# Designing a minibinder against a Thermococcaceae nucleotidyltransferase domain protein

The target is a polymerase beta nucleotidyltransferase domain-containing protein from Thermococcaceae.

Target sequence, possibly a single domain: MNEKIINELKNFAKDLKELLGEKLVAVIVFGSVLASKRFEDIDILIVVDNTSKDELKEIRRLKLKYRYKLGKYIDLNMCKFSDLDKGVVYTAVAFGKELYSTEKWINKKKEIKKRAKEQKLQFIEKYGKKVVRWELAELIN

Starting binder: QEFPSDEEVRELFEEILELVEEFKEEGADREFLKELLQDFVRENNFSQEDYERLEKAVYKIIDQ

Here is the predicted structure of the unmutated complex.
């Protein structure tokens, strides 16, 4: 496990919380950074309530600050709390490490895990290595 | 995957060039500024024409 990198990503999650306040529901790191010393990308899921265009710009600035600090590409996946039936969400819930969580997220996670079992979803490593990127524009009202 | 519209391209270019200038002022080196460009190219499906326009604009900032 890449503990130094994970600790810096906890600082990223803290900065996101400062920026977004109660809009931030969860931050999860997942993918090869958790399992391999040799990884190309850092995969992150951010779960939010609605955000503004200015907030999305600031999130990108924070991502780039940490990309610069860590020297690794950060594959940032953002999902609305109201729209979580996505492969990247199932992957992050199954294999991810939470850097920031809320009681709202803990409760939603139980629903997500139950739904995955009911639909007999197979969690395979390619979901953990390849995350379907959804456009940040989906978060602009 | 579709190419961004002309309006989307214009907005992305403005944001990208603003960020390149900002990181340059904060002391980011030439190599990081090139990587920042590649990050945006990776995240967006630019046409070859739009990529070349963006690349020229970014390198102009880097080299000033």
């Amino acid at each position: 496990m890449n503990e130094k990198i994970i600790n810096e990503l906890k600082n990223f999650a803290k900065d996101l919380k400062e920026l977004l306040g109660e809009k931030l529901v969860a931050v999860i790191v997942f993918g090869s950074v958790l399992a391999s010393k040799r990884f190309e990308d850092i995969d992150i899921l951010i779960v939010v309530d609605n955000t503004s265009k200015d907030e999305l710009k600031e999130i990108r600035r924070l991502k780039l600050k940490y990309r610069y600090k860590l020297g690794k590409y950060i594959d940032l996946n953002m999902c609305k709390f109201s729209d979580l039936d996505k492969g990247v969400v199932y992957t992050a819930v199954a294999f991810g490490k939470e850097l920031y969580s809320t009681e709202k997220w803990i409760n939603k996670k139980k629903e997500i895990k139950k739904r995955a079992k009911e639909q007999k979803l197979q969690f395979i490593e390619k979901y953990g290595k390849k995350v379907v990127r959804w456009e940040l524009a989906e978060l602009i009202n | 995957q579709e190419f961004p519209s002309d309006e989307e391209v214009r907005e992305l270019f403005e944001e990208i060039l603003e960020l390149v200038e900002e990181f340059k002022e904060e002391g980011a080196d030439r190599e990081f500024l090139k990587e920042l460009l590649q990050d945006f190219v990776r995240e967006n499906n630019f046409s070859q024409e739009d990529y070349e326009r963006l690349e020229k604009a970014v390198y102009k900032i880097i080299d000033q």

All structures and binding outcomes here are computed predictions, and none has been measured in an experiment.

## Glu35Lys, Asp39Asn and Arg42Glu

What happens when Glu35Lys, Asp39Asn and Arg42Glu rearrange the charges on the binder's second helix? The variant is predicted to bind worse. Originally, Glu35 and Asp39 form salt bridges with target Arg67, and Arg42 pairs with target Asp41. Afterward, the binder cannot be placed reliably. Like charges facing each other may be responsible, though the replacements cannot be judged separately. The starting binder remains the working design.

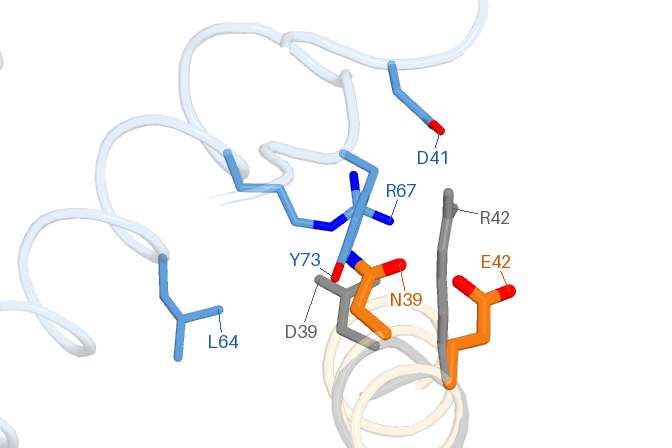
Asp39Asn and Arg42Glu, overlaid on the earlier pose, with old side chains gray, new ones orange, and target Asp41, Leu64, Arg67 and Tyr73 blue. Only one of the repeated predictions is pictured each time, with dashes for its possible hydrogen bonds; the description keeps to bonds found in a majority of the models.

## Phe23Leu, Ala28Glu and Asp39Ser

How does the binder fare with Phe23Leu, Ala28Glu and Asp39Ser? It is a poorer predicted binder, so the replacements are dropped. Binder Phe23 normally rests against target Leu64 and Lys65, Ala28 against target Tyr68, and Asp39 against target Arg67 and Tyr73. The variant's position is uncertain, but reduced nonpolar surface and the loss of an acid beside Arg67 are plausible costs.

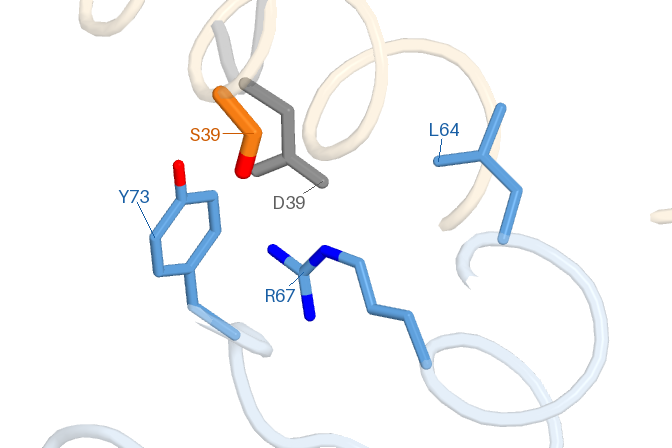
Asp39Ser, overlaid on the earlier pose, with target Leu64, Arg67 and Tyr73.

## Glu18Arg, Ala28Ile and Phe40Asp

What should we expect from Glu18Arg, Ala28Ile and Phe40Asp? This combination is predicted to bind worse and is set aside. The original residues meet target Arg61, Tyr68, and the Arg60 and Leu64 patch, respectively. No dependable arrangement emerges for the variant. Possibly the new arginine repels Arg61, or aspartate cannot supply the packing of a ring.

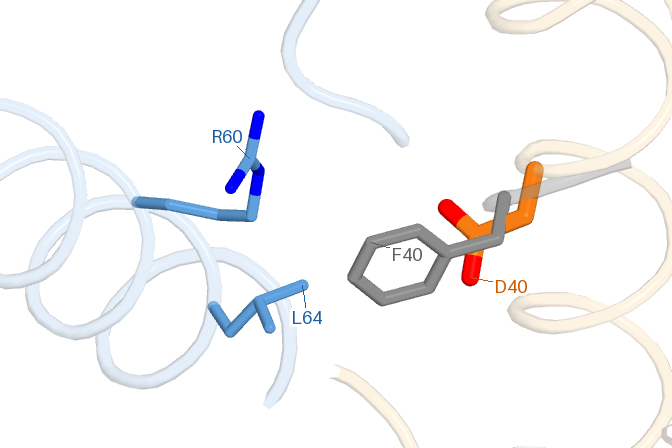
Phe40Asp, overlaid on the earlier pose, with target Arg60 and Leu64.

## Leu19Phe

What does Leu19Phe do on its own in the first helix? It makes a better predicted binder. Leucine lies against target Arg61 and Leu64, and phenylalanine keeps both while reaching target Lys57. Binder Glu18 also gains a salt bridge to Lys57, although binder Asp39 and Phe40 lose their packing against target Arg67 and Arg60, respectively.

Lysine and arginine have hydrocarbon stems beneath their charged tips, and a broad ring probably covers these well. Phe19 enters the working design.

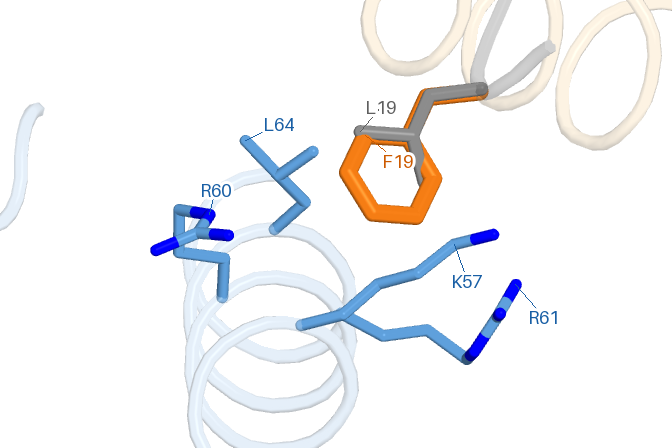
Leu19Phe with target Lys57, Arg60, Arg61 and Leu64.

## Phe19Gln and Glu35Arg

Where do Phe19Gln and Glu35Arg take the design? To a far poorer predicted binder, which is not kept. The ring's contacts with target Lys57, Arg61 and Leu64, and the glutamate's bridge to target Arg67, give way to an uncertain placement. Polar glutamine may suit that patch badly, and arginine may repel Arg67, but this step cannot separate the effects.

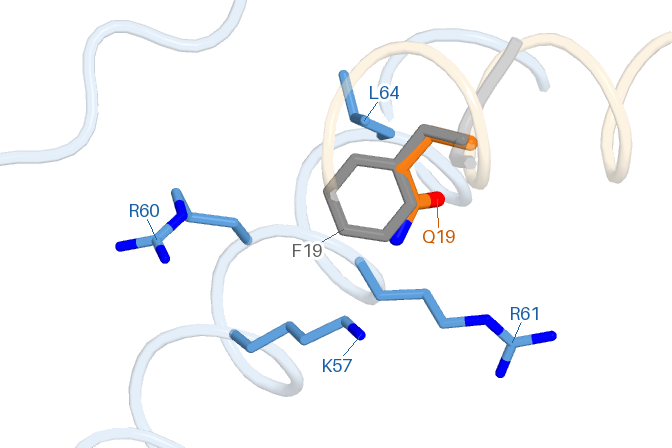
Phe19Gln with target Lys57, Arg60, Arg61 and Leu64.

## Val41Ala

What follows when Val41Ala trims a side chain in the second helix? The design is predicted to bind far worse, so valine stays. Binder Val41 has no consistent contact with the target, yet with alanine the complex cannot be modelled confidently. The contacts do not explain this. Perhaps valine supports the binder's own fold.

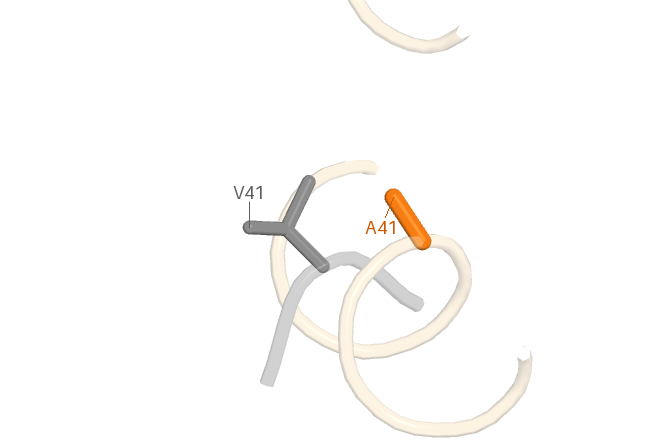
Val41Ala, with no target residue near enough to be drawn.

## Leu36Ile, Glu43Asp and Asn44Phe

How do Leu36Ile and Glu43Asp in the second helix combine with Asn44Phe in the following loop? Together they are predicted to bind better, and all are carried forward. Ile36 keeps leucine's contact with target Leu64. Asp43 retains the salt bridge to target Lys63 and the hydrogen bond to target Tyr73, but no longer packs against that ring. Phe44 grazes target Arg60, where asparagine had no lasting contact.

Meanwhile, binder Asp39 regains packing against target Arg67, and binder Phe40 trades target Leu64 for Arg60. The helix may sit more favorably, but no single replacement can take the credit.

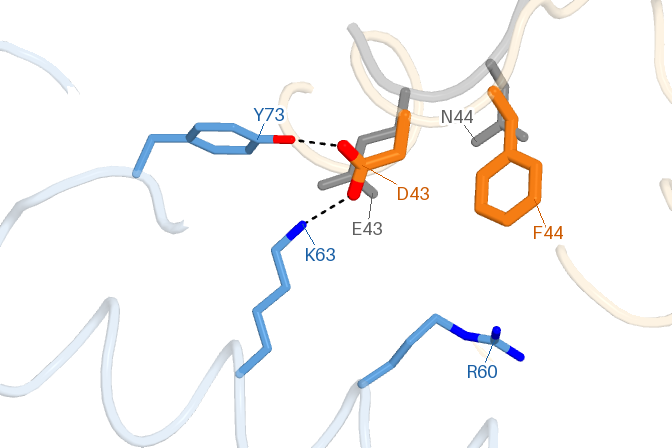
Glu43Asp and Asn44Phe with target Arg60, Lys63 and Tyr73.

## Phe32Asp

What comes of Phe32Asp, which exchanges a ring for an acid in the second helix? A much poorer predicted binder results, and Phe32 stays. Phenylalanine lies against target Arg67 and Tyr68, whereas aspartate touches only Tyr68 and forms no salt bridge with the arginine. Binder Ile36 also loses target Leu64. This site seems to need a broad packing surface more than a complementary charge.

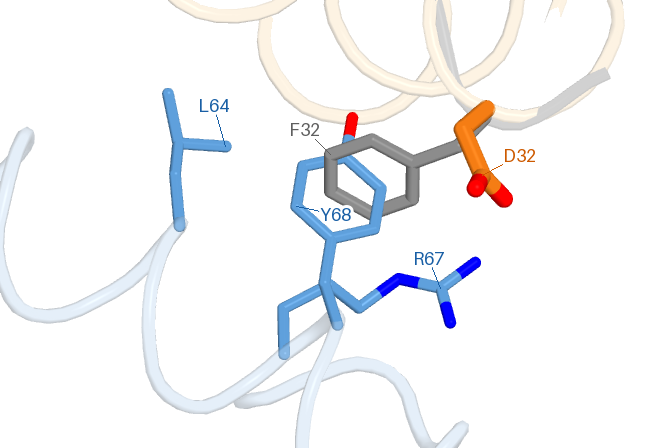
Phe32Asp with target Leu64, Arg67 and Tyr68.

## Phe19Tyr and Gln48Tyr

How does the design respond to Phe19Tyr and Gln48Tyr? It is predicted to bind worse, and neither is kept. Tyr19 hydrogen bonds to the backbone of target Lys57 and still meets Arg61 and Leu64, but lacks the packing that Phe19 now has against Lys57 and Arg60. Binder Phe23 and Asp39 lose packing against target Lys65 and Arg67, respectively.

Position 48, in the third helix, has no regular target partner either way. Accommodating the hydroxyl at 19 may disturb the fit, although an indirect effect of Tyr48 remains possible.

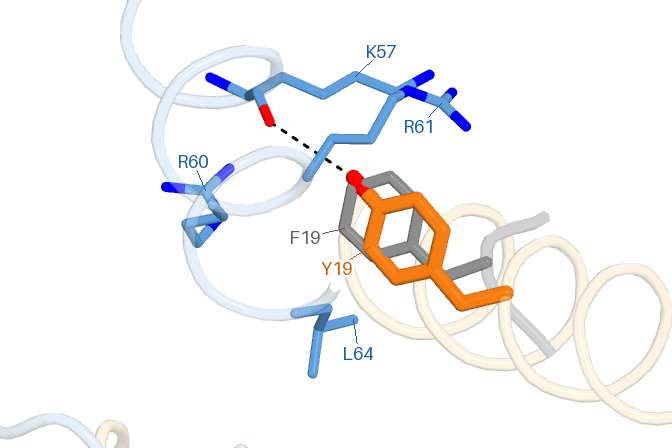
Phe19Tyr with target Lys57, Arg60, Arg61 and Leu64.

## Glu35Ala

What is the effect of removing a second-helix charge with Glu35Ala? The result is a better predicted binder and becomes the working design. Glutamate's salt bridge to target Arg67 disappears, and alanine only brushes that residue, while binder Asp43 gains packing against target Tyr73.

The contacts explain this only partly. The bridge may be dispensable because binder Asp39 already pairs with Arg67, and alanine's preference for helices may help.

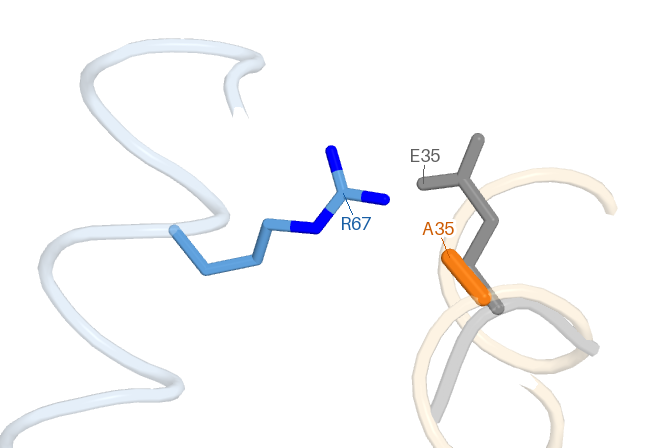
Glu35Ala with target Arg67.

## Glu18Arg and Arg42Lys

What if Glu18Arg reverses one charge while Arg42Lys preserves another? The pair is predicted to bind far worse and is discarded. Glu18 bridges to target Lys57 and Arg61, whereas Arg18 finds no stable partner. Lys42 still lies against target Tyr73 but loses the bridge to target Asp41, so keeping a charge does not guarantee keeping its interaction. Binder Phe19 and Asp43 also lose some packing. Either replacement could contribute to the decline.

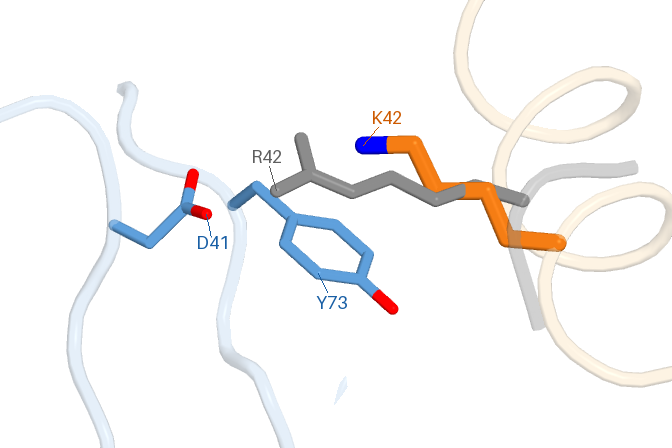
Arg42Lys with target Asp41 and Tyr73.

## Glu25Ala

What does Glu25Ala change in the first helix? Predicted binding stays about the same, and the working design keeps Glu25. Neither side chain engages the target consistently, which suggests that this acid contributes little to the interface.

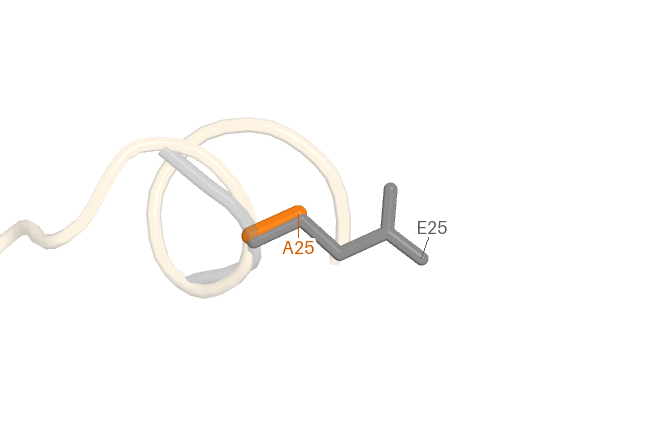
Glu25Ala, with no target residue close enough to show.

## Asp39Asn and Phe40Thr

How do the neighboring replacements Asp39Asn and Phe40Thr play out? They yield a far poorer predicted binder and are left behind. Asn39 still touches target Tyr73, but offers target Arg67 a hydrogen bond in place of a salt bridge. Thr40 loses the ring's contact with target Arg60. Binder Phe44 settles against that arginine, while binder Asp43 loses packing against Tyr73. The missing charge, the missing ring or both may be responsible.

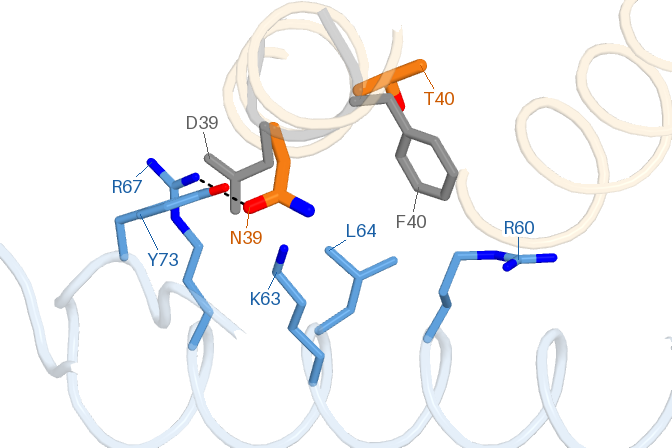
Asp39Asn and Phe40Thr with target Arg60, Lys63, Leu64, Arg67 and Tyr73.

## Ala28Leu, Ala35Trp and Arg42Asp

What about Ala28Leu, Ala35Trp and Arg42Asp? This variant is predicted to bind much worse, leaving the working design unchanged. Beforehand, loop residue Ala28 touches target Tyr68, Ala35 skims target Arg67, and Arg42 engages target Asp41 and Tyr73. Afterward, no binding geometry is trustworthy. The larger side chains may crowd the interface, and the new aspartate may repel Asp41.

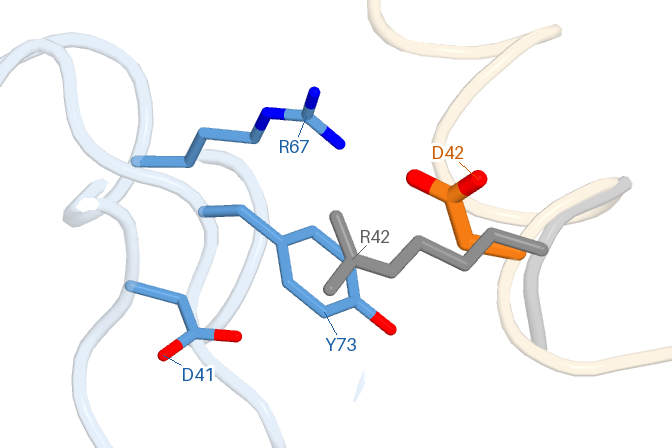
Arg42Asp with target Asp41, Arg67 and Tyr73.

## Phe40Tyr and Leu54Met

What do Phe40Tyr and Leu54Met bring? The design is predicted to bind better, and both are adopted. Tyr40 preserves the ring's contact with target Arg60, and binder Phe44 now packs there too, as binder Phe19 lets go of it. Neither leucine nor methionine at 54, in the third helix, makes sustained target contact. The gain could reflect rearranged rings around Arg60 or altered packing within the binder.

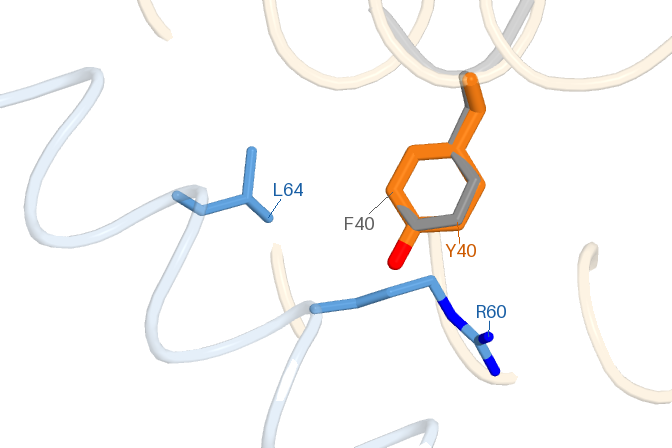
Phe40Tyr with target Arg60 and Leu64.

## Glu11Met, Phe32Leu and Arg42Tyr

How does a step combining Glu11Met, Phe32Leu and Arg42Tyr turn out? It gives a far poorer predicted binder and is not retained. Met11 reduces a salt bridge with target Lys53 to a glancing touch. Leu32 keeps target Tyr68 but loses Arg67, and Tyr42 keeps target Tyr73 but loses the bridge to Asp41. Any of these losses could matter.

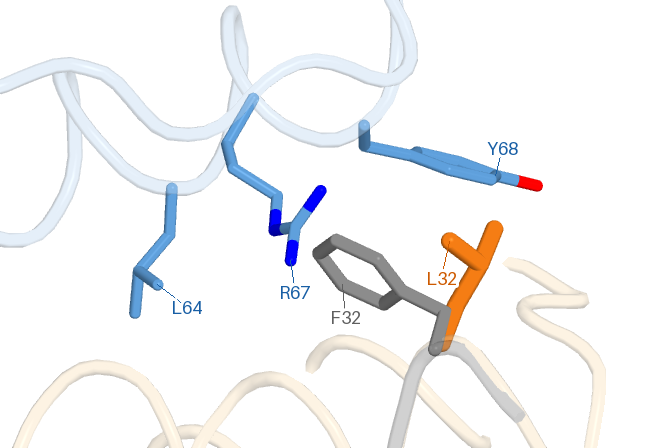
Phe32Leu with target Leu64, Arg67 and Tyr68.

## What the predictions favor

The best design carries Leu19Phe, Glu35Ala, Leu36Ile, Phe40Tyr, Glu43Asp, Asn44Phe and Leu54Met. It is predicted to bind far better than the starting binder, with a confidently modelled interface.

Final binder: QEFPSDEEVRELFEEILEFVEEFKEEGADREFLKAILQDYVRDFNFSQEDYERMEKAVYKIIDQ

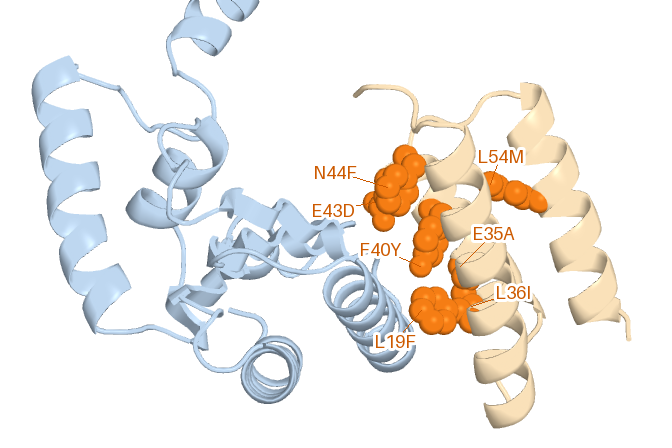
The final complex, with the target pale blue, the binder pale orange, and side chains that differ from the start as orange spheres.

The target presents a helix rich in lysine and arginine, and the predictions favor covering its nonpolar surface while pairing its charges. Single replacements support phenylalanine at binder position 19, against target Lys57, Arg61 and Leu64, and at 32, against target Arg67 and Tyr68. Binder Phe23, Ala28 and Ile36 extend this packing, and rings at 40 and 44 meet target Arg60, though these positions change only in combinations.

The favored design places acids at 11, 15, 18 and 22, facing target Lys53, Lys57, Arg60 and Arg61. Aspartates at 39 and 43 pair with target Arg67 and Lys63, respectively, and arginine at 42 pairs with target Asp41. Alanine is preferred to glutamate at 35, despite the lost salt bridge.

The predictions argue against reversing or neutralizing the remaining paired charges, exchanging interface rings for small or polar side chains, and trimming binder Val41, which matters even without a steady hold on the target.